Q: What surface does the nanobody cover on its target, the transposon-encoded protein TnpV from Tumebacillus?

A: The modelled site is mostly helical, with a mix of hydrophobic, polar and charged side chains. All structures and outcomes here are computed, with nothing measured in a lab.

Q: The target sequence is: MNEFNQSPFTEAFAYDTRLGIYVLRPDLHWGQFSEADQKRIGSKWVLICSALTDRVADLEVQMMDALERMYSAKDEEEMHQLNNEMMEYASIACDLNILARKVYDDLAKAHF

The starting nanobody is: QVQLVETGGGSVQAGDSLTLSCAASERSGIIMMMGWYRQVPGKEREPVAALKVDDGSTNYADSVEGRFTISRDNAKNTMYLRMSSLKPEDTAVYYCAAWIRTPSDILLFYWGQGTQVTVSS

Structure prediction before any mutation:
């Protein structure tokens, strides 16, 4: 998907490797953009929302896999490593939920 | 997972009317905002109409304002796009979309597989 490589979208969005999706650059605010640019950037928000939903689904699979592996863990070190993996997945899921609420709020302001 | 299913697409003549329907599964949680998007081949999906469920506010793309109406039937958990005075440039695949708060209090965005609308001159 190459839409995020087009100006001004390249200038407004950056890939977050931990979250695994494109996000609005942290130094930017929705109110900085002209009405025309808000409409153009707003149409890209749906792509971010779809990617966010997909990422959450992937995390659910990863967490279920990690939980299954914990039932089969052979020693305390393996259990500790899997628990840390599960905690990281949960942290990412929490941050994605916070982002989803922020994106929804920004999108609602752009449309209403 | 939430399932959104569009129906009502088809081929019509310029000037005709058509109503699209979108049903969400009963396991969809609470719908916060819903809308319609459309996509012409080779272009990005674009917003057509949006409805904010909490206060009933609506918004329309400039190209469809005055001709299209988005609405929701809460009793049937169904939303609609009534399209009148259709033009050939309205030809596109139309997607139903929703922001839904899941029972786990996660706010997620879904859209369906789309329905084709073709308007002949």
């Amino acid at each position: 998907m190459n839409e995020f490589n087009q100006s001004p979208f390249t200038e407004a969005f950056a890939y977050d490797t931990r979250l695994g999706i494109y996000v609005l650059r942290p130094d930017l605010h929705w109110g900085q953009f002209s009405e025309a640019d808000q409409k153009r950037i707003g149409s890209k928000w749906v792509l971010i929302c779809s990617a966010l939903t997909d990422r959450v689904a992937d995390l659910e699979v990863q967490m279920m896999d990690a939980l299954e592996r914990m039932y089969s863990a052979k020693d305390e070190e393996e259990m500790h490593q899997l628990n840390n993996e599960m905690m990281e997945y949960a942290s990412i899921a929490c941050d994605l939920n916070i982002l989803a609420r922020k994106v929804y709020d920004d999108l609602a302001k752009a449309h209403f | 997972q939430v399932q959104l299913v569009e129906t009502g697409g088809g081929s019509v003549q310029a000037g005709d009317s058509l109503t699209l329907s979108c049903a969400a599964s009963e396991r969809s949680g609470i719908i916060m905002m819903m809308g319609w998007y459309r996509q012409v081949p080779g272009k990005e999906r674009e917003p057509v109409a949006a409805l904010k469920v909490d206060d009933g506010s609506t918004n329309y793309a400039d190209s469809v304002e005055g001709r299209f109406t988005i609405s929701r039937d809460n009793a049937k958990n169904t939303m609609y796009l009534r399209m009148s005075s259709l033009k050939p440039e309205d030809t596109a695949v139309y997607y139903c979309a929703a922001w839904i708060r899941t029972p786990s209090d996660i706010l997620l965005f879904y859209w369906g597989q789309g329905t084709q609308v073709t308007v002949s001159s």

Numbering runs sequentially along each chain, not by an antibody scheme. How would you classify M34V, in the nanobody's CDR1?

A: Met34 has no contacts to assign, since the starting design lacks a reliable pose. The change is predicted to enhance affinity and becomes the baseline. Val34 makes no consistent target contact, so the benefit may be indirect.

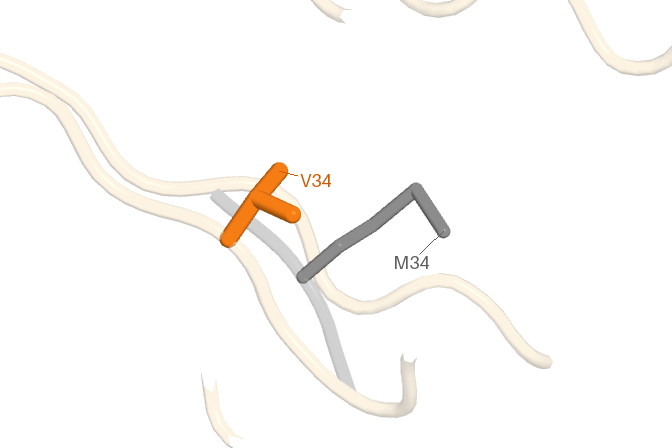
M34V, with the old side chain gray and the new one orange; target residues, blue in other close-ups, are too distant to draw. Here and below, any dashes link polar atoms that lie close in one sampled model; the text counts only contacts that most of the models share.

Q: Should A50H/L107W/F109L/Y110S go into affinity maturation? Ala50 in CDR2 touches target Phe112. In CDR3, Leu107 meets target Arg101 and Tyr104, Phe109 meets target Val46 and Cys49, and Tyr110 rests on target Thr53.

A: No; it is predicted to undermine binding severely. No dependable pose remains, and the loss cannot be pinned on any one change.

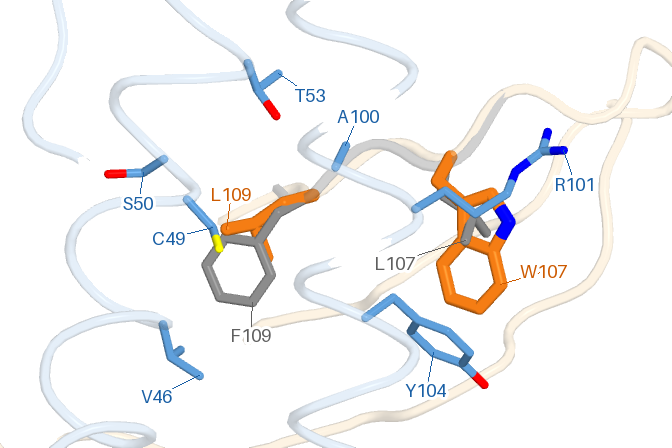
L107W and F109L overlaid on the baseline pose, near target Val46, Cys49, Arg101 and Tyr104.

Q: Ile106 in CDR3 lies against target Asn97. What consequence does I106T have?

A: Predicted binding becomes much weaker, and the nanobody's placement is uncertain. Threonine is smaller and more polar, so the position probably needs nonpolar bulk.

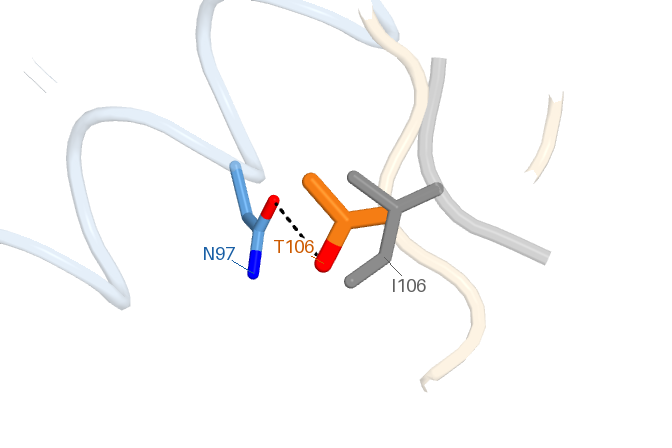
I106T beside target Asn97.

Q: Tell me if A50W compromises binding, given that Ala50 touches target Phe112.

A: Yes, modelled binding is compromised, with no clear pose. Tryptophan may be too large for a space that suits a methyl group.

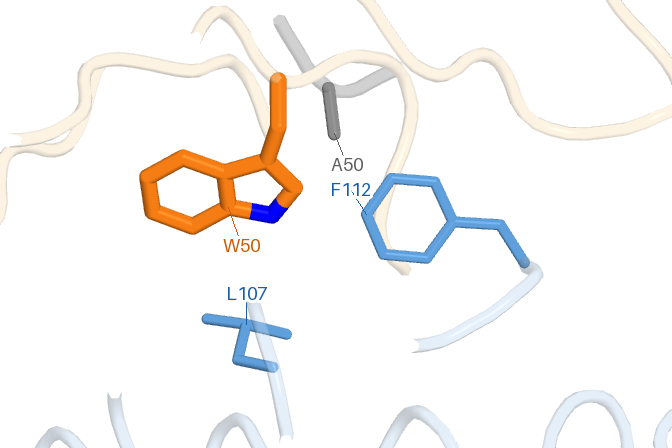
A50W beside target Leu107 and Phe112.

Q: Classify F109N. Besides touching target Val46 and Cys49, Phe109 has a backbone hydrogen bond to target Thr53.

A: Strongly affinity-reducing in the prediction, leaving no trustworthy pose. Asparagine could still offer the backbone bond, so losing the hydrophobic ring is the likelier cause.

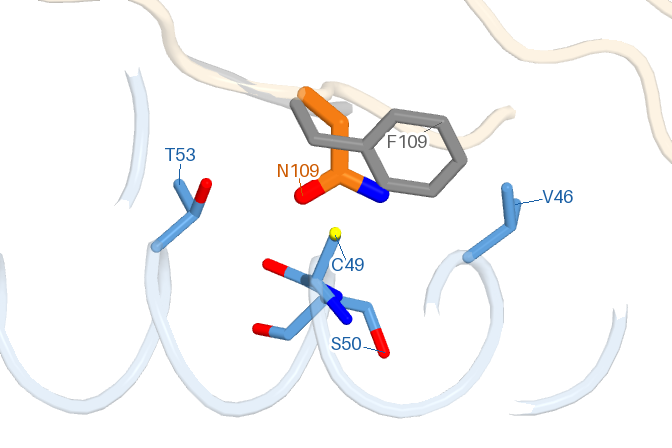
F109N overlaid on the baseline pose, with target Val46, Cys49, Ser50 and Thr53.

Q: Should S28T/S57K/I106W go forward? Ser28 in CDR1 and Ser57 in CDR2 have no regular partners, while Ile106 touches target Asn97.

A: Yes; it boosts predicted binding and becomes the baseline. Trp106 spreads across target Val56, Ala93, Leu96 and Asn97, and Lys57 reaches target Phe112. Thr28 has no steady partner, and the nanobody's Trp99 loses contact with target Ala100. The broad indole ring plausibly helps by covering more nonpolar surface, but no change is isolated.

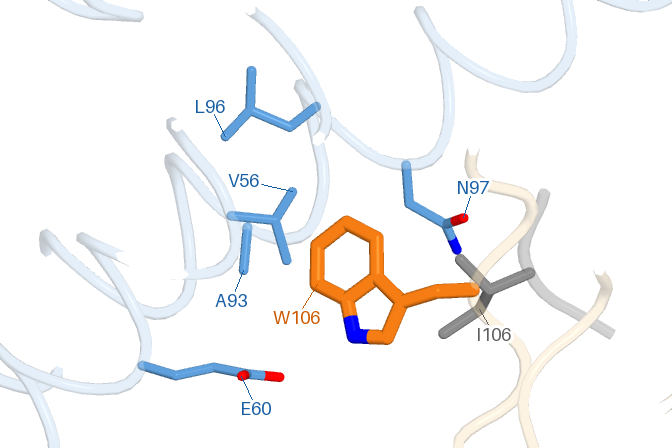
I106W among target Val56, Glu60, Ala93, Leu96 and Asn97.

Q: What does W99M do to binding? Trp99, in CDR3, sits against target Cys49, Val103, Tyr104 and Leu107.

A: Binding is expected to become far weaker, and the complex no longer takes a definite shape. Flexible methionine probably cannot fill this hydrophobic patch as a rigid ring does.

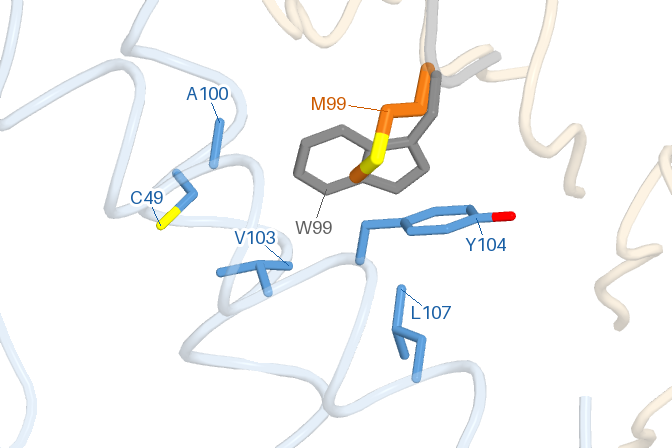
W99M with target Cys49, Val103, Tyr104 and Leu107.

Q: Does V34M/K57S/W106L compromise binding? Val34 has no regular partner, Lys57 touches target Phe112, and Trp106 spans target Val56, Ala93, Leu96 and Asn97.

A: Yes, computed binding suffers greatly, although a pose survives. Leu106 reaches only target Asn97, Ser57 still touches target Phe112, and Met34 makes no steady contact. The nanobody's Trp111 picks up target Leu47. Reduced coverage at 106 is a plausible cause, but undoing M34V may matter too.

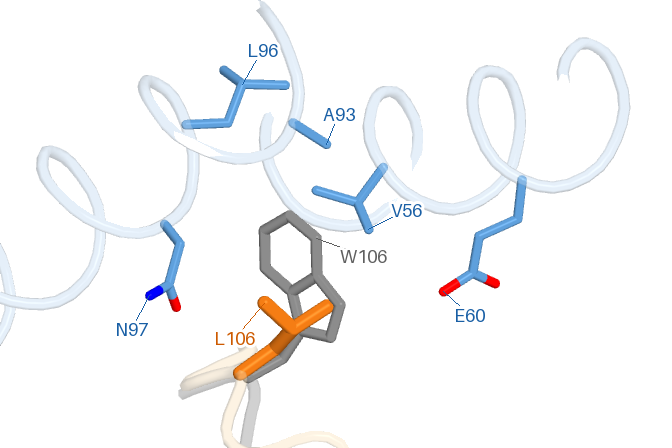
W106L among target Val56, Glu60, Ala93, Leu96 and Asn97.

Q: Classify A50V/N59F/L108E. Ala50 adjoins target Phe112, Asn59 in CDR2 touches target His111 and hydrogen-bonds to its backbone, and Leu108 in CDR3 lies on target Thr53 and Val56.

A: It is predicted to reduce affinity sharply, with no settled pose. A charge against the target's valine could be costly, as could crowding at 50, but the effects cannot be separated.

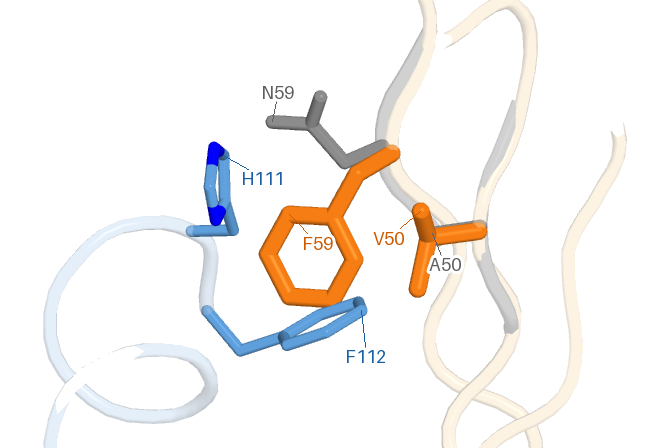
N59F and A50V overlaid on the baseline pose, beside target His111 and Phe112.

Q: Is L108K one to carry forward? It replaces that same leucine on target Thr53 and Val56.

A: No; modelled binding falls steeply and the pose becomes unreliable. This lone change suggests that the spot favors a nonpolar side chain over a charged one.

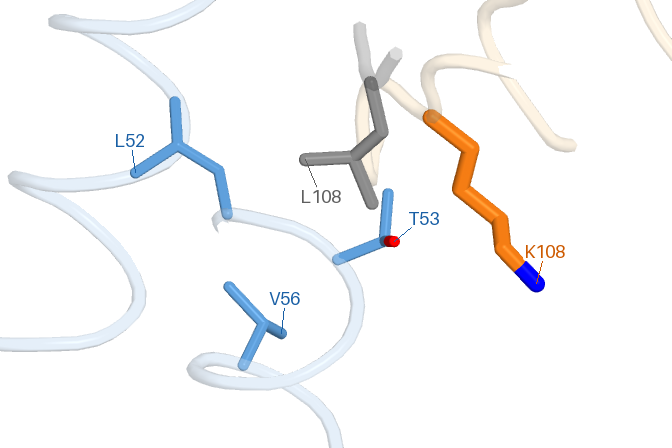
L108K near target Leu52, Thr53 and Val56.

Q: What follows from N59D/L108P/F109L? Asn59 engages target His111, Leu108 target Thr53 and Val56, and Phe109 target Cys49 and Thr53.

A: Predicted binding becomes much weaker, without a credible pose. Proline might distort the backbone beside the hydrogen bond to target Thr53, though either other change could contribute.

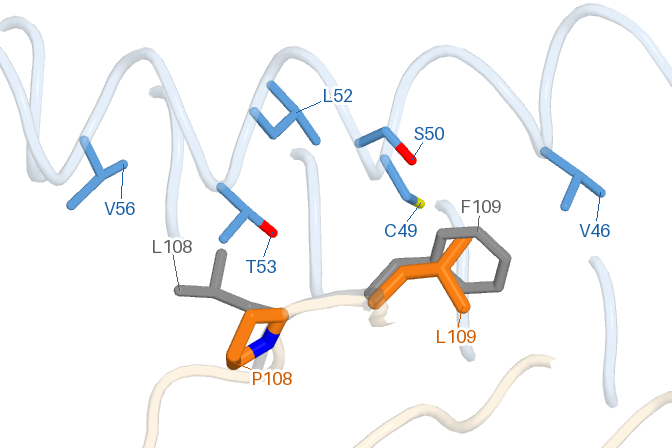
F109L and L108P with target Val46, Cys49, Thr53 and Val56.

Q: Tell me if W99L/D105Q/F109T/Y110S compromises binding. In CDR3, Trp99 covers the patch around target Tyr104, and Asp105 has a salt bridge and a backbone hydrogen bond to target Arg101. Phe109 touches target Cys49, and both it and Tyr110 engage target Thr53.

A: Yes, severely in the prediction, which cannot place the nanobody with confidence. Three aromatic rings and a charge disappear together. The single changes at 99 and 109 suggest that losing those rings explains at least part of it.

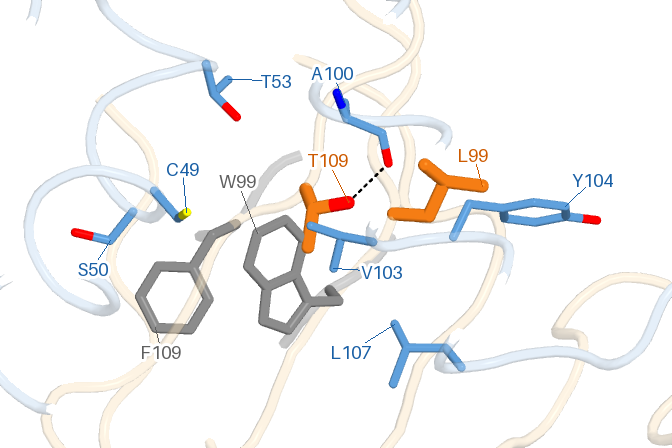
W99L and F109T with target Cys49, Thr53, Tyr104 and Leu107.

Q: How would you classify N59I alone, replacing the asparagine bonded to the backbone of target His111?

A: As strongly reducing predicted affinity, with no convincing pose. Isoleucine cannot make that hydrogen bond, and its branched shape may also fit poorly there.

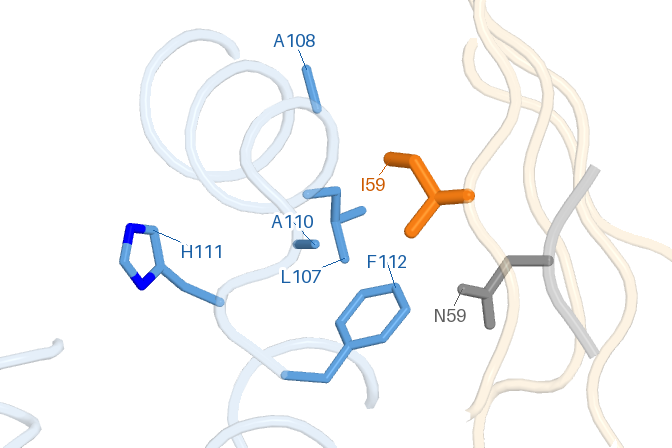
N59I near target Leu107, Ala110, His111 and Phe112.

Q: Should K52R/K57Y/L107I/L108G go into maturation? Both CDR2 lysines touch target Phe112. The nanobody's Leu107 meets target Arg101 and Tyr104, and its Leu108 meets target Thr53 and Val56.

A: No; it is expected to undermine binding badly, and no firm pose emerges. Glycine removes a packing side chain and may loosen CDR3, but it is only one of four suspects.

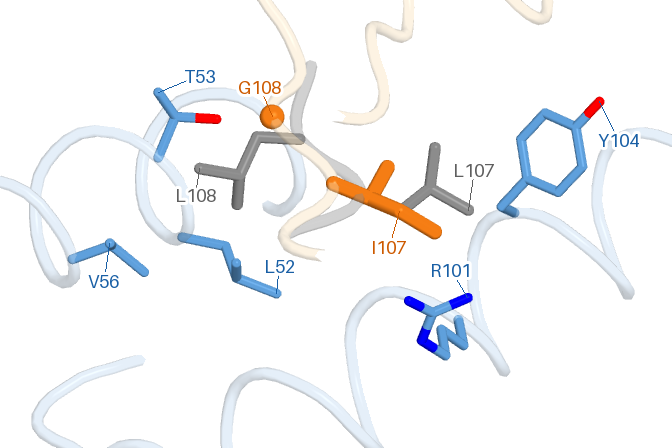
L107I and L108G overlaid on the baseline pose, with target Thr53, Val56, Arg101 and Tyr104.

Q: What consequence does L107Y have, at the nanobody leucine touching target Arg101 and Tyr104?

A: Predicted binding becomes stronger, making this the baseline. Tyr107 keeps both partners, adds target Ala100 and forms a backbone hydrogen bond to target Asn97. Phe109 also gains target Ser50. Meanwhile, the nanobody's Glu44, Trp99 and Trp106 lose their packing against target Lys44, Val103 and Val56, respectively. The flat ring may seat the loop better along the helix, outweighing those losses.

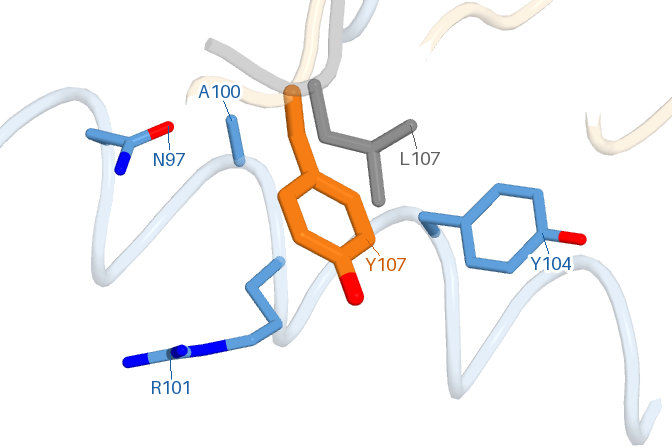
L107Y with target Asn97, Ala100, Arg101 and Tyr104.

Q: Does G29S/D54E/N59Y/P103A compromise binding? Gly29, Asp54 and Pro103, one in each CDR, lack regular partners. Asn59 now touches target His111 and Phe112 while keeping its hydrogen bond.

A: It doesn't; it strengthens modelled binding, and all four changes are kept. Tyr59 lies against target His111 and Phe112 without the hydrogen bond, so that bond appears dispensable. The other three still make no steady contact. Aromatic packing may supply what isoleucine could not, but tyrosine's share is not isolated. Phenylalanine here belonged to a much poorer variant, perhaps because of its companion changes.

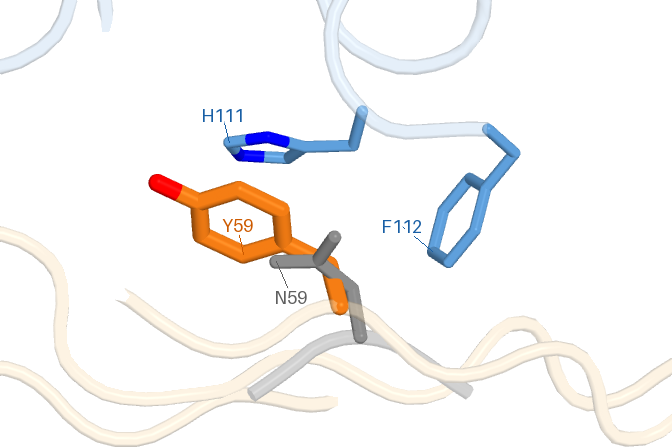
N59Y beside target His111 and Phe112.

Q: Which design comes out best overall?

A: The one carrying S28T/G29S/M34V/D54E/S57K/N59Y/P103A/I106W/L107Y. It is predicted to bind far better than the start, with moderate confidence in its interface.

Its sequence is: QVQLVETGGGSVQAGDSLTLSCAASERTSIIMMVGWYRQVPGKEREPVAALKVEDGKTYYADSVEGRFTISRDNAKNTMYLRMSSLKPEDTAVYYCAAWIRTASDWYLFYWGQGTQVTVSS

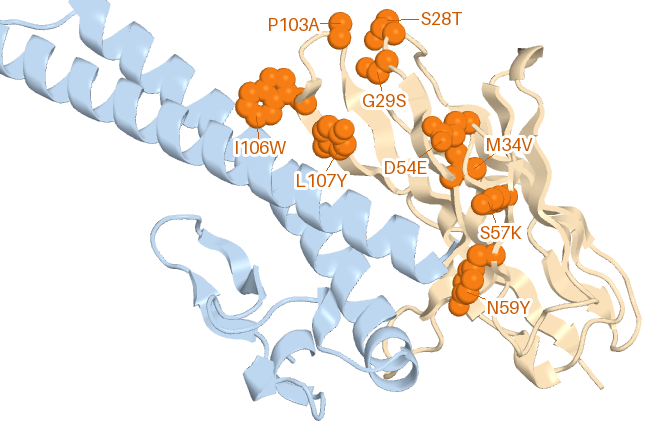
The whole final complex, with the target pale blue, the nanobody pale orange and side chains that differ from the start as orange spheres.

Q: What does this target want from a binder?

A: The predictions favor a hydrophobic, largely aromatic CDR3 laid across the helices. That means Trp99 on target Tyr104 and Leu107, Trp106 on target Ala93 and Asn97, and Tyr107 on target Ala100, Arg101 and Tyr104. Phe109 covers target Val46, Cys49 and Ser50, while Leu108 and Tyr110 rest on target Thr53. Backbone hydrogen bonds to target Asn97 and Thr53 accompany this packing.

At the target's C-terminus, they favor Lys52, Lys57 and Tyr59 around target Phe112, with a small residue kept at nanobody position 50. In CDR1, Met32 and Met33 touch target Tyr104, and valine is preferred over methionine at 34. The framework adds Tyr37 and Trp111 on target Val46, plus salt bridges from Glu44 to target Lys44 and Asp62 to target Lys39, though no variant probes these framework contacts.

The predictions argue against giving up the nanobody's rings at 99 or 109, shrinking 106, placing a charge at 108, or putting tryptophan at 50 or isoleucine at 59.